Client: The site on this target, the plasmid stabilization system protein ParE, is mostly helical and mixes hydrophobic side chains with many acidic ones. How can a nanobody cover the greasy parts without burying charges that have no partner?

The target sequence: MTFEVVIKPDAERDISESAIWYEKKVTGLGRDFLDALETMFLRLETRPLIYQPRYKLVRMAKLKRFPFCVHFTIEKEKIIVHAVLHTKKSPRIWLKRQK

The starting nanobody: QVQLQESGGGLVQPGGSLRLSCAASGSISRALLEGWYRQPPGKQREWVATIFSNGGPLYADSVKGRFAISRDNAKNTVYLQMNDLKPEDTAVYYCNALAGGRRSWGQGTQVTVSS

Computed backbone of the complex, before any changes:
């Protein structure tokens, strides 16, 4: 069984802003960040349940080489990506997005 | 389900220009990012340029100042304007997009820069 990854507009913005920031720091690093995200999304498509719910059914998956977490929920056969945030960011940021 | 089709490749002399197009079709949700890669003869594919849905473009150092990526959302098309072409720009150029958590790739278009 595979899940469909759906990236919400706020999460798209998170990804774009972080990738741009990394690329401005070091040429190629923004691309590496996007590659790490693609790898994570592919993993979520097949094994999302290994990431247990943390808060209000939201699950968190940390990227391997970057201090960022993908915040997502599972709705039937869909992985809803709500945020991609630095690991030091408060979970309350994405709660504000739900309102 | 997203299909990408490149066009605009060809043979050009050094110093010349080409404009590549990447048209998206099929079941389209909004692509997260779109970009260009190239594979020179006998070498691995390398990144060229990326355009974000809400941000400015990014370029590899080897093409910065010579190439310009742009997007026409109404036509679901991304363009790569290539100026001041050099023999080392000879490659098959591929576009891609990240949609639904997956990268989709086009079939490639050949660019040959030769005197």
């Amino acid at each position: 069984m595979t899940f469909e990854v759906v990236i919400k507009p706020d999460a798209e913005r998170d990804i774009s802003e972080s990738a741009i920031w990394y690329e401005k720091k070091v040429t190629g690093l923004g691309r590496d960040f996007l590659d790490a995200l693609e790898t994570m999304f592919l993993r979520l498509e097949t094994r999302p349940l290994i990431y247990q719910p943390r808060y209000k059914l939201v699950r968190m998956a940390k990227l391997k080489r970057f201090p960022f977490c993908v915040h997502f929920t599972i709705e039937k056969e869909k992985i809803i990506v709500h945020a991609v945030l630095h690991t030091k960011k408060s979970p309350r940021i994405w709660l504000k997005r739900q309102k | 389900q997203v299909q990408l089709q490149e066009s605009g490749g060809g043979l050009v002399q050094p110093g010349g220009s080409l404009r590549l197009s990447c048209a998206a079709s099929g079941s389209i949700s909004r692509a997260l990012l779109e970009g260009w890669y190239r594979q020179p003869p006998g070498k691995q594919r390398e990144w060229v340029a990326t355009i974000f849905s809400n941000g400015g473009p990014l370029y590899a150092d080897s093409v910065k100042g010579r190439f310009a990526i742009s997007r026409d959302n109404a036509k679901n098309t991304v363009y790569l304007q290539m100026n001041d072409l050099k023999p080392e720009d000879t490659a098959v150029y591929y576009c891609n997009a990240l949609a639904g958590g997956r990268r989709s790739w086009g079939q490639g278009t050949q660019v040959t820069v030769s005197s």

Consultant: It needs to match shape and polarity patch by patch. All structures and binding effects discussed here are computed, not measured. Numbering runs sequentially along each chain, without an antibody scheme.

At the start, the binder's CDR1 sets R30 against target E12, L32 against E12 and I15, and L33 against L34. In CDR2, F52 covers target S16, A19, I20 and L34, while N54 hydrogen-bonds to S16 and L58 meets E23. Framework residues Y37 and W47 lie against target R31, and the CDR3 arginines R102 and R103 pair with target acids.

Client: What does G101→F do in CDR3?

Consultant: Computed binding stays about level. The glycine only grazes the target, whereas phenylalanine settles against target V5, I7 and F41. Binder R103 also stops nestling against target E38, which may offset the added hydrophobic contact. The starting design remains the parent sequence, the best so far, on which each variant is built.

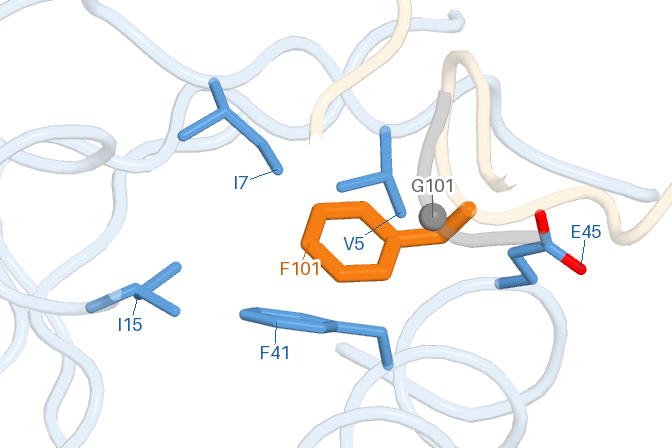
G101→F is shown near target V5, I7 and F41, with the old side chain gray, the new one orange and target residues blue. In every panel, a dashed line is a polar contact in that particular model; a bond that most other predictions lack is treated as absent in the text.

Client: And R102→N, next door?

Consultant: There is little change in computed binding. Arginine lies along target L42 and forms a salt bridge with E45, which the shorter, neutral asparagine hardly reaches. Binder F52 also loses contact with target I20. This parent sequence seems able to spare the bridge, but the change is not kept.

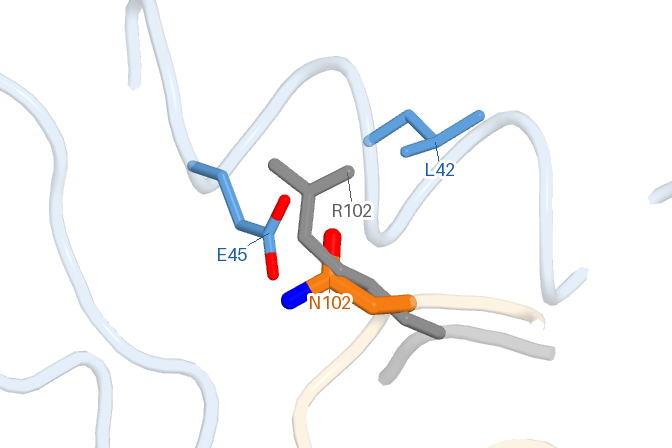
R102→N is shown with target L42 and E45.

Client: How about G55→H + L58→F in CDR2?

Consultant: Computed binding goes down. In the parent sequence, G55 skims target I20 and L58 rests against E23. The variant cannot be placed reliably, so its contacts are unknown. Two added rings might crowd the helix, but neither can be singled out.

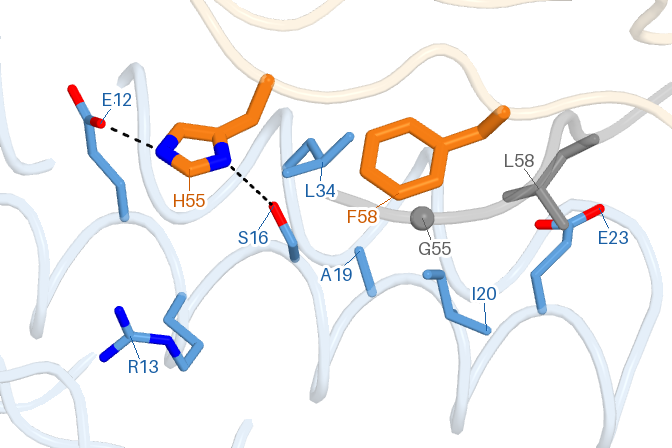
G55→H + L58→F is shown with target residues including A19, I20 and E23.

Client: What happens with N54→R + G100→L?

Consultant: This pair lowers computed binding. The binder gives up the asparagine that hydrogen-bonds to target S16, along with a CDR3 glycine at the fringe of V5 and E45. No dependable binding geometry emerges, and either larger side chain could be responsible.

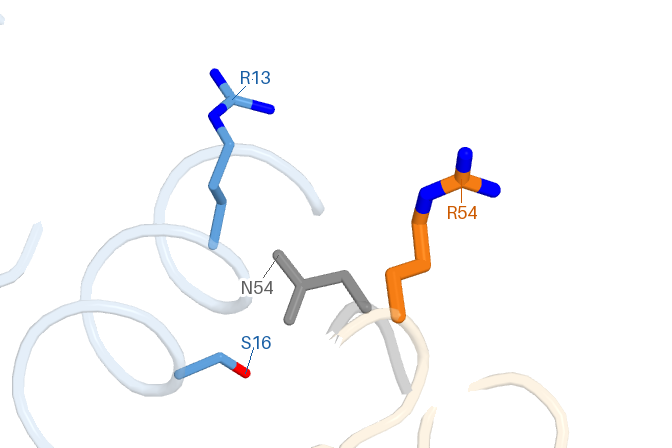
N54→R is shown near target R13 and S16, with the variant laid onto the earlier design's pose.

Client: And R30→H + L58→N?

Consultant: Computed binding falls, and the variant's position on the target is uncertain. Binder R30 had a salt bridge to target E12, and L58 lay against E23. Histidine is usually uncharged and asparagine offers little greasy surface, but the pair does not reveal which matters. The parent sequence stands.

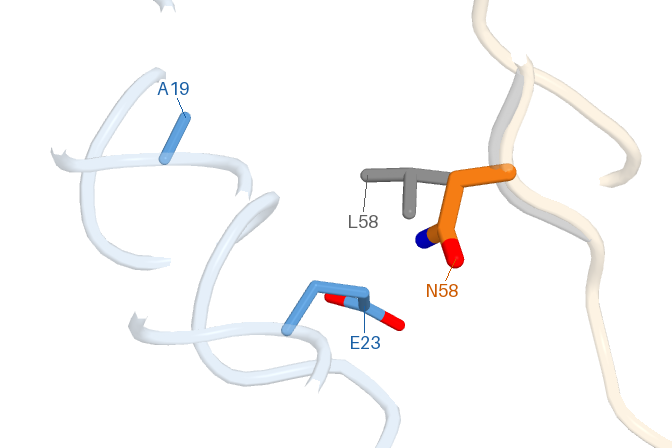
L58→N is shown near target A19 and E23, with the variant laid onto the earlier design's pose.

Client: What about R30→T alone?

Consultant: Computed binding holds roughly steady. The salt bridge to target E12 disappears, and threonine finds no lasting contact. That bridge appears dispensable, perhaps because water competes well for exposed charges. With no gain, R30 stays.

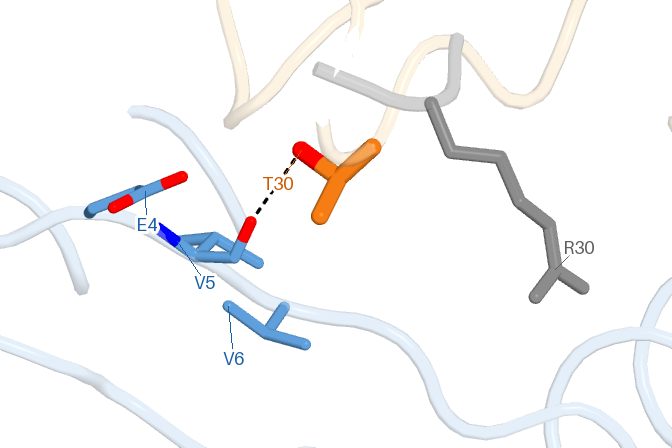
R30→T is shown with target E4, V5 and V6, with the old binder laid onto the new pose.

Client: What comes of R103→K in CDR3?

Consultant: Computed binding goes up. Arginine bridged target D35 and E38, also resting against E38 and making a backbone hydrogen bond to it. Lysine retains the E38 salt bridge but sits near the like charge of target R31. These contacts do not explain the gain. The variant becomes the parent sequence.

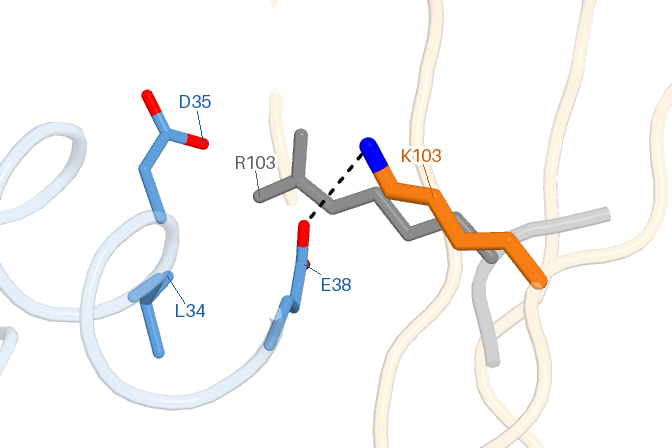
R103→K is shown with target L34, D35 and E38.

Client: With that lysine in place, what does T50→I do?

Consultant: It brings computed binding down. In this parent sequence, the CDR2 threonine hydrogen-bonds to target R31. Isoleucine has no hydroxyl and only brushes L34. Binder W47 gains contact with target E23, but that apparently cannot make up for depriving the arginine of a polar partner.

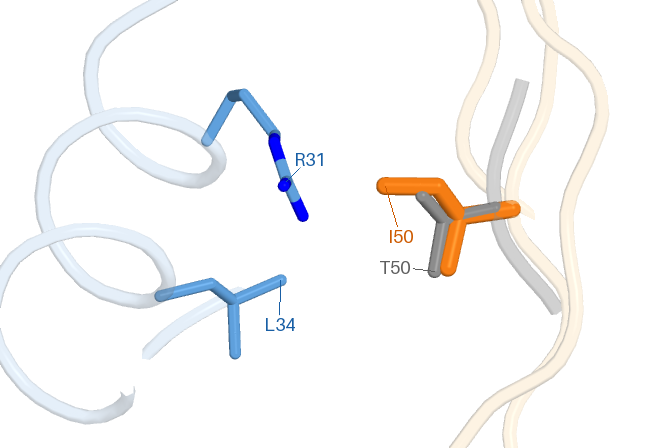
T50→I is shown with target R31 and L34.

Client: And L58→F + R102→S?

Consultant: Computed binding drops, with no trustworthy placement for the variant. Binder L58 had been against target I20 and E23, and R102 had bridged to E45. Both variants carrying F58 fare worse, which casts suspicion on the ring, but each contains another change.

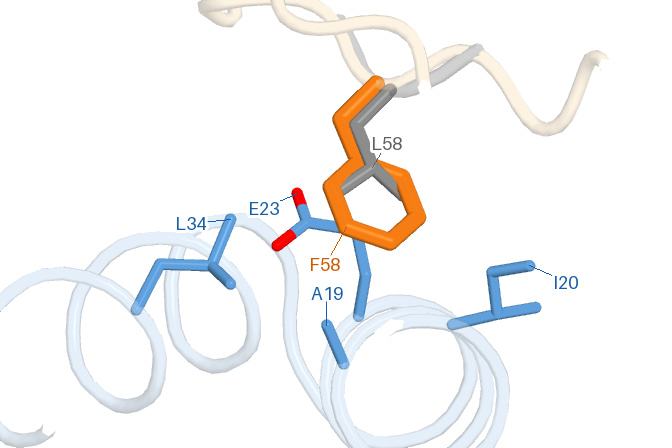
L58→F is shown with target A19, I20, E23 and L34.

Client: How does F52→V fare?

Consultant: Down goes computed binding. The binder's phenylalanine covers target S16, A19 and L34, a largely nonpolar patch. The model cannot settle where the variant sits, but valine is plausibly too short to span that patch.

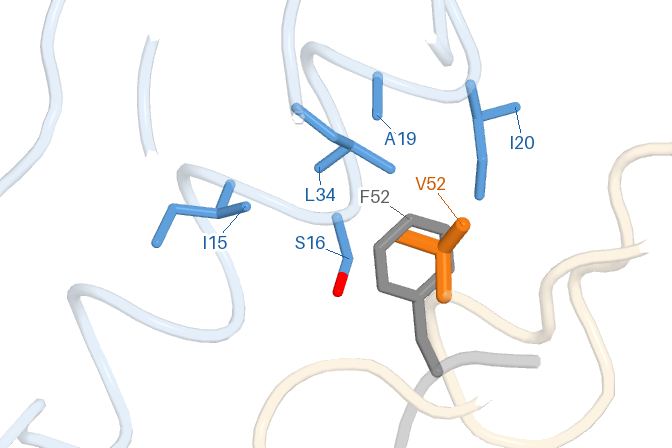
F52→V is shown with target residues including S16, A19 and L34.

Client: What about its neighbor, S53→G?

Consultant: Computed binding declines. Serine's hydrogen bond to target E12 gives way to a glancing contact, and binder N54 loses its bond to target S16. Glycine removes a hydroxyl and may also loosen the loop. The parent sequence still differs from the start only by R103→K.

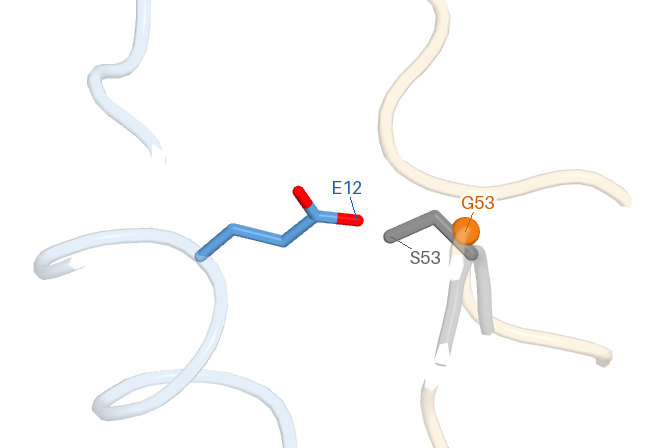
S53→G is shown with target E12.

Client: And F52→L + L58→M?

Consultant: Computed binding rises. Leucine at 52 keeps contact with target S16 and L34 and touches I20 instead of A19. Methionine at 58 keeps E23 and trades I20 for G30. Binder K64 gains a hydrogen bond to target T27, while S53 loses its bond to E12. These flexible hydrophobic side chains may fit the helices better, though the credit cannot be divided. Both join the parent sequence.

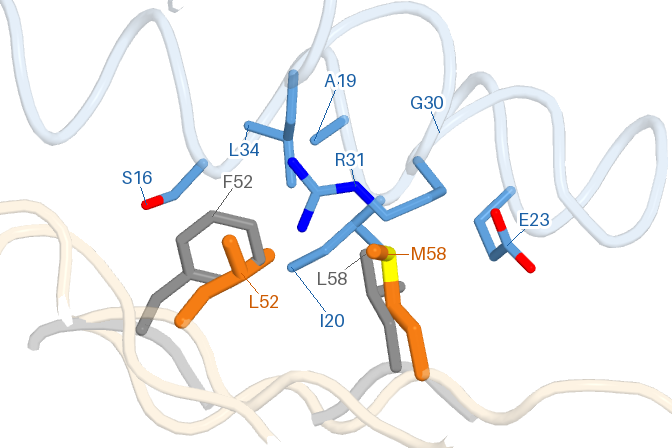
F52→L + L58→M is shown with target residues including S16, I20, E23, G30 and L34.

Client: What does G101→T do on that background?

Consultant: Computed binding goes down. Glycine lightly touched target V5, F41, L42 and E45, whereas threonine holds no consistent contact. Binder D61 loses its hydrogen bond to target T27, although K103 also escapes the nearby charge of target R31. Phenylalanine was tolerated here earlier, so size alone is an unlikely cause; threonine's branching may suit the loop poorly.

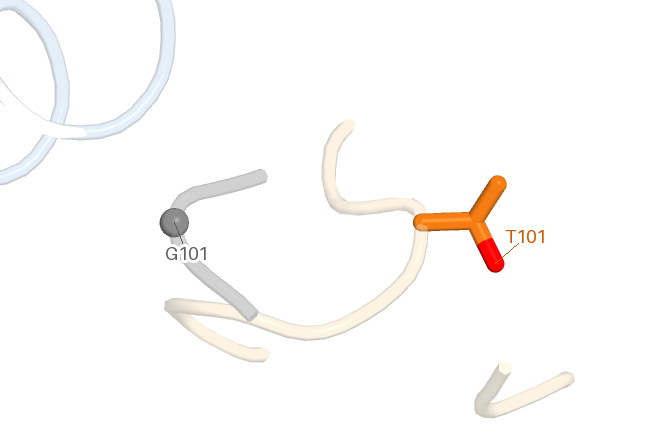
G101→T is shown with the old binder laid onto the new pose, and no target residue is close enough to be drawn.

Client: And R102→K?

Consultant: Computed binding is essentially unchanged. Arginine leans on target E45 and forms a salt bridge with it, while lysine makes only slight contact. Positive charge near that acid may be enough without a close pairing. R102 is retained.

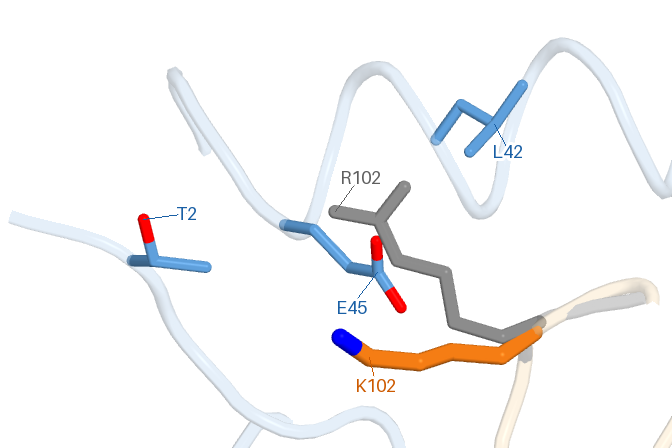
R102→K is shown with target T2, L42 and E45.

Client: What follows from Y59→W + L98→Q?

Consultant: Computed binding decreases. At binder 59 in CDR2, tyrosine grazed target E23 and T27, and tryptophan grazes only E23. Glutamine at 98 in CDR3 rests against target E38, as leucine did. Binder L32 gains contact with target I7 and the G101 backbone bonds to E45, but D61 loses its bond to T27. That loss may contribute, though neither change is isolated.

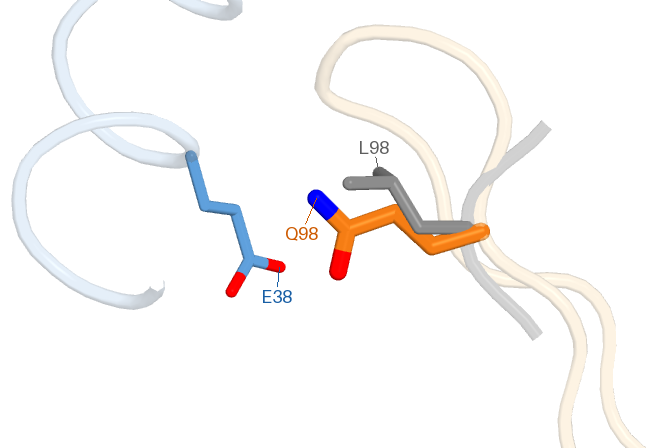
L98→Q is shown with target E38.

Client: How about L52→Y?

Consultant: Computed binding goes down sharply, and the variant has no reliable docking position. Leucine had fitted against target S16, I20 and L34. Since phenylalanine was workable in earlier parent sequences, the ring alone is a poor explanation. Tyrosine's hydroxyl may add too much length or be buried without a partner.

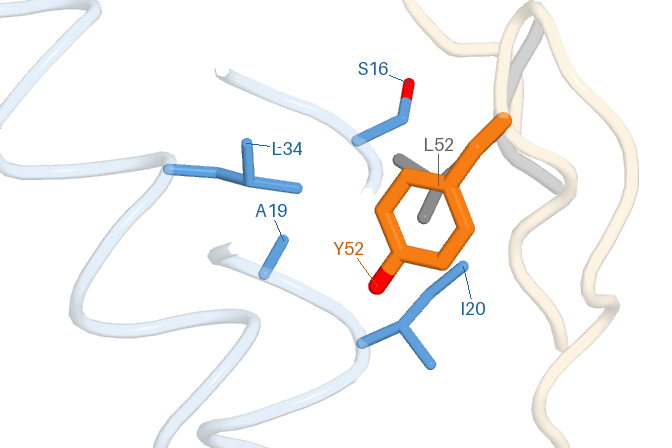
L52→Y is shown with target S16, A19, I20 and L34.

Client: What does R102→N do in the present parent sequence?

Consultant: Computed binding falls steeply. Asparagine keeps no stable contact where arginine bridged to target E45. Binder D61 also lets go of target T27, although L32 gains I7. The same change was neutral in the starting design, so its effect depends on the rest of the binder. As lysine is tolerated here, this parent sequence may rely on positive charge at 102 more than on the bridge itself. The arginine stays.

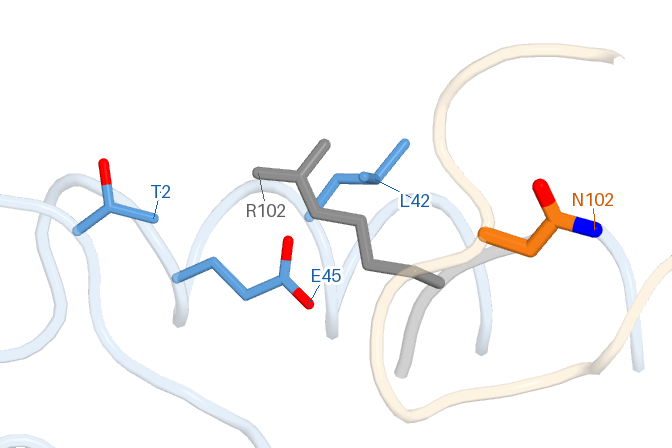
R102→N is shown with target T2, L42 and E45.

Client: And L33→W in CDR1?

Consultant: Computed binding goes up by a large margin. Leucine contacted just target L34. Tryptophan spreads across I15, L34, L37 and E38 and hydrogen-bonds to E38. Binder L32 exchanges target I15 for I7, and L52 gains A19. The indole probably suits this spot because its broad face covers hydrophobic residues while its NH can serve the adjacent acid. The change is kept.

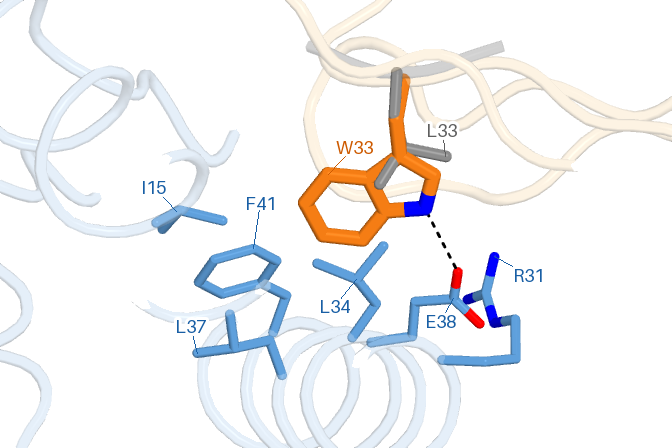
L33→W is shown with target residues including I15, L34, L37 and E38.

Client: Which design comes out best overall?

Consultant: The one carrying L33→W + F52→L + L58→M + R103→K. Its computed binding is far above that of the start, and its interface is predicted with confidence.

Its sequence: QVQLQESGGGLVQPGGSLRLSCAASGSISRALWEGWYRQPPGKQREWVATILSNGGPMYADSVKGRFAISRDNAKNTVYLQMNDLKPEDTAVYYCNALAGGRKSWGQGTQVTVSS

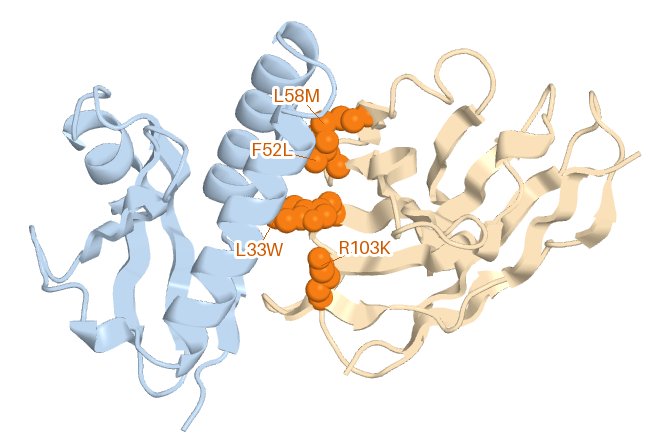
The whole final complex is shown with the target pale blue, the binder pale orange and the side chains that differ from the start as orange spheres.

Client: So what does this target want from a binder?

Consultant: The predictions favor hydrophobic cover with well-placed polar partners around it. Tryptophan at binder 33 gives the clearest gain, covering target I15, L34 and L37 and bonding to E38. Leucine at 52 and methionine at 58, favored as a pair, cover the helical face from target S16 to E23, along with G30 and L34.

Around these, the predictions favor a hydroxyl at binder 50 for target R31, serine at 53 beside the E12 and S16 stretch, lysine at 103 for E38, and a positive side chain at 102 near E45. Binder D61 and K64 hold target T27 in the final model, though neither is varied directly.

They argue against valine or tyrosine at binder 52, isoleucine at 50, glycine at 53, threonine at 101 and, once the other changes at 52, 58 and 103 are present, asparagine at 102. Extra contact at 101 brings no predicted gain from phenylalanine, so added bulk is favored only where its shape and polarity suit the target.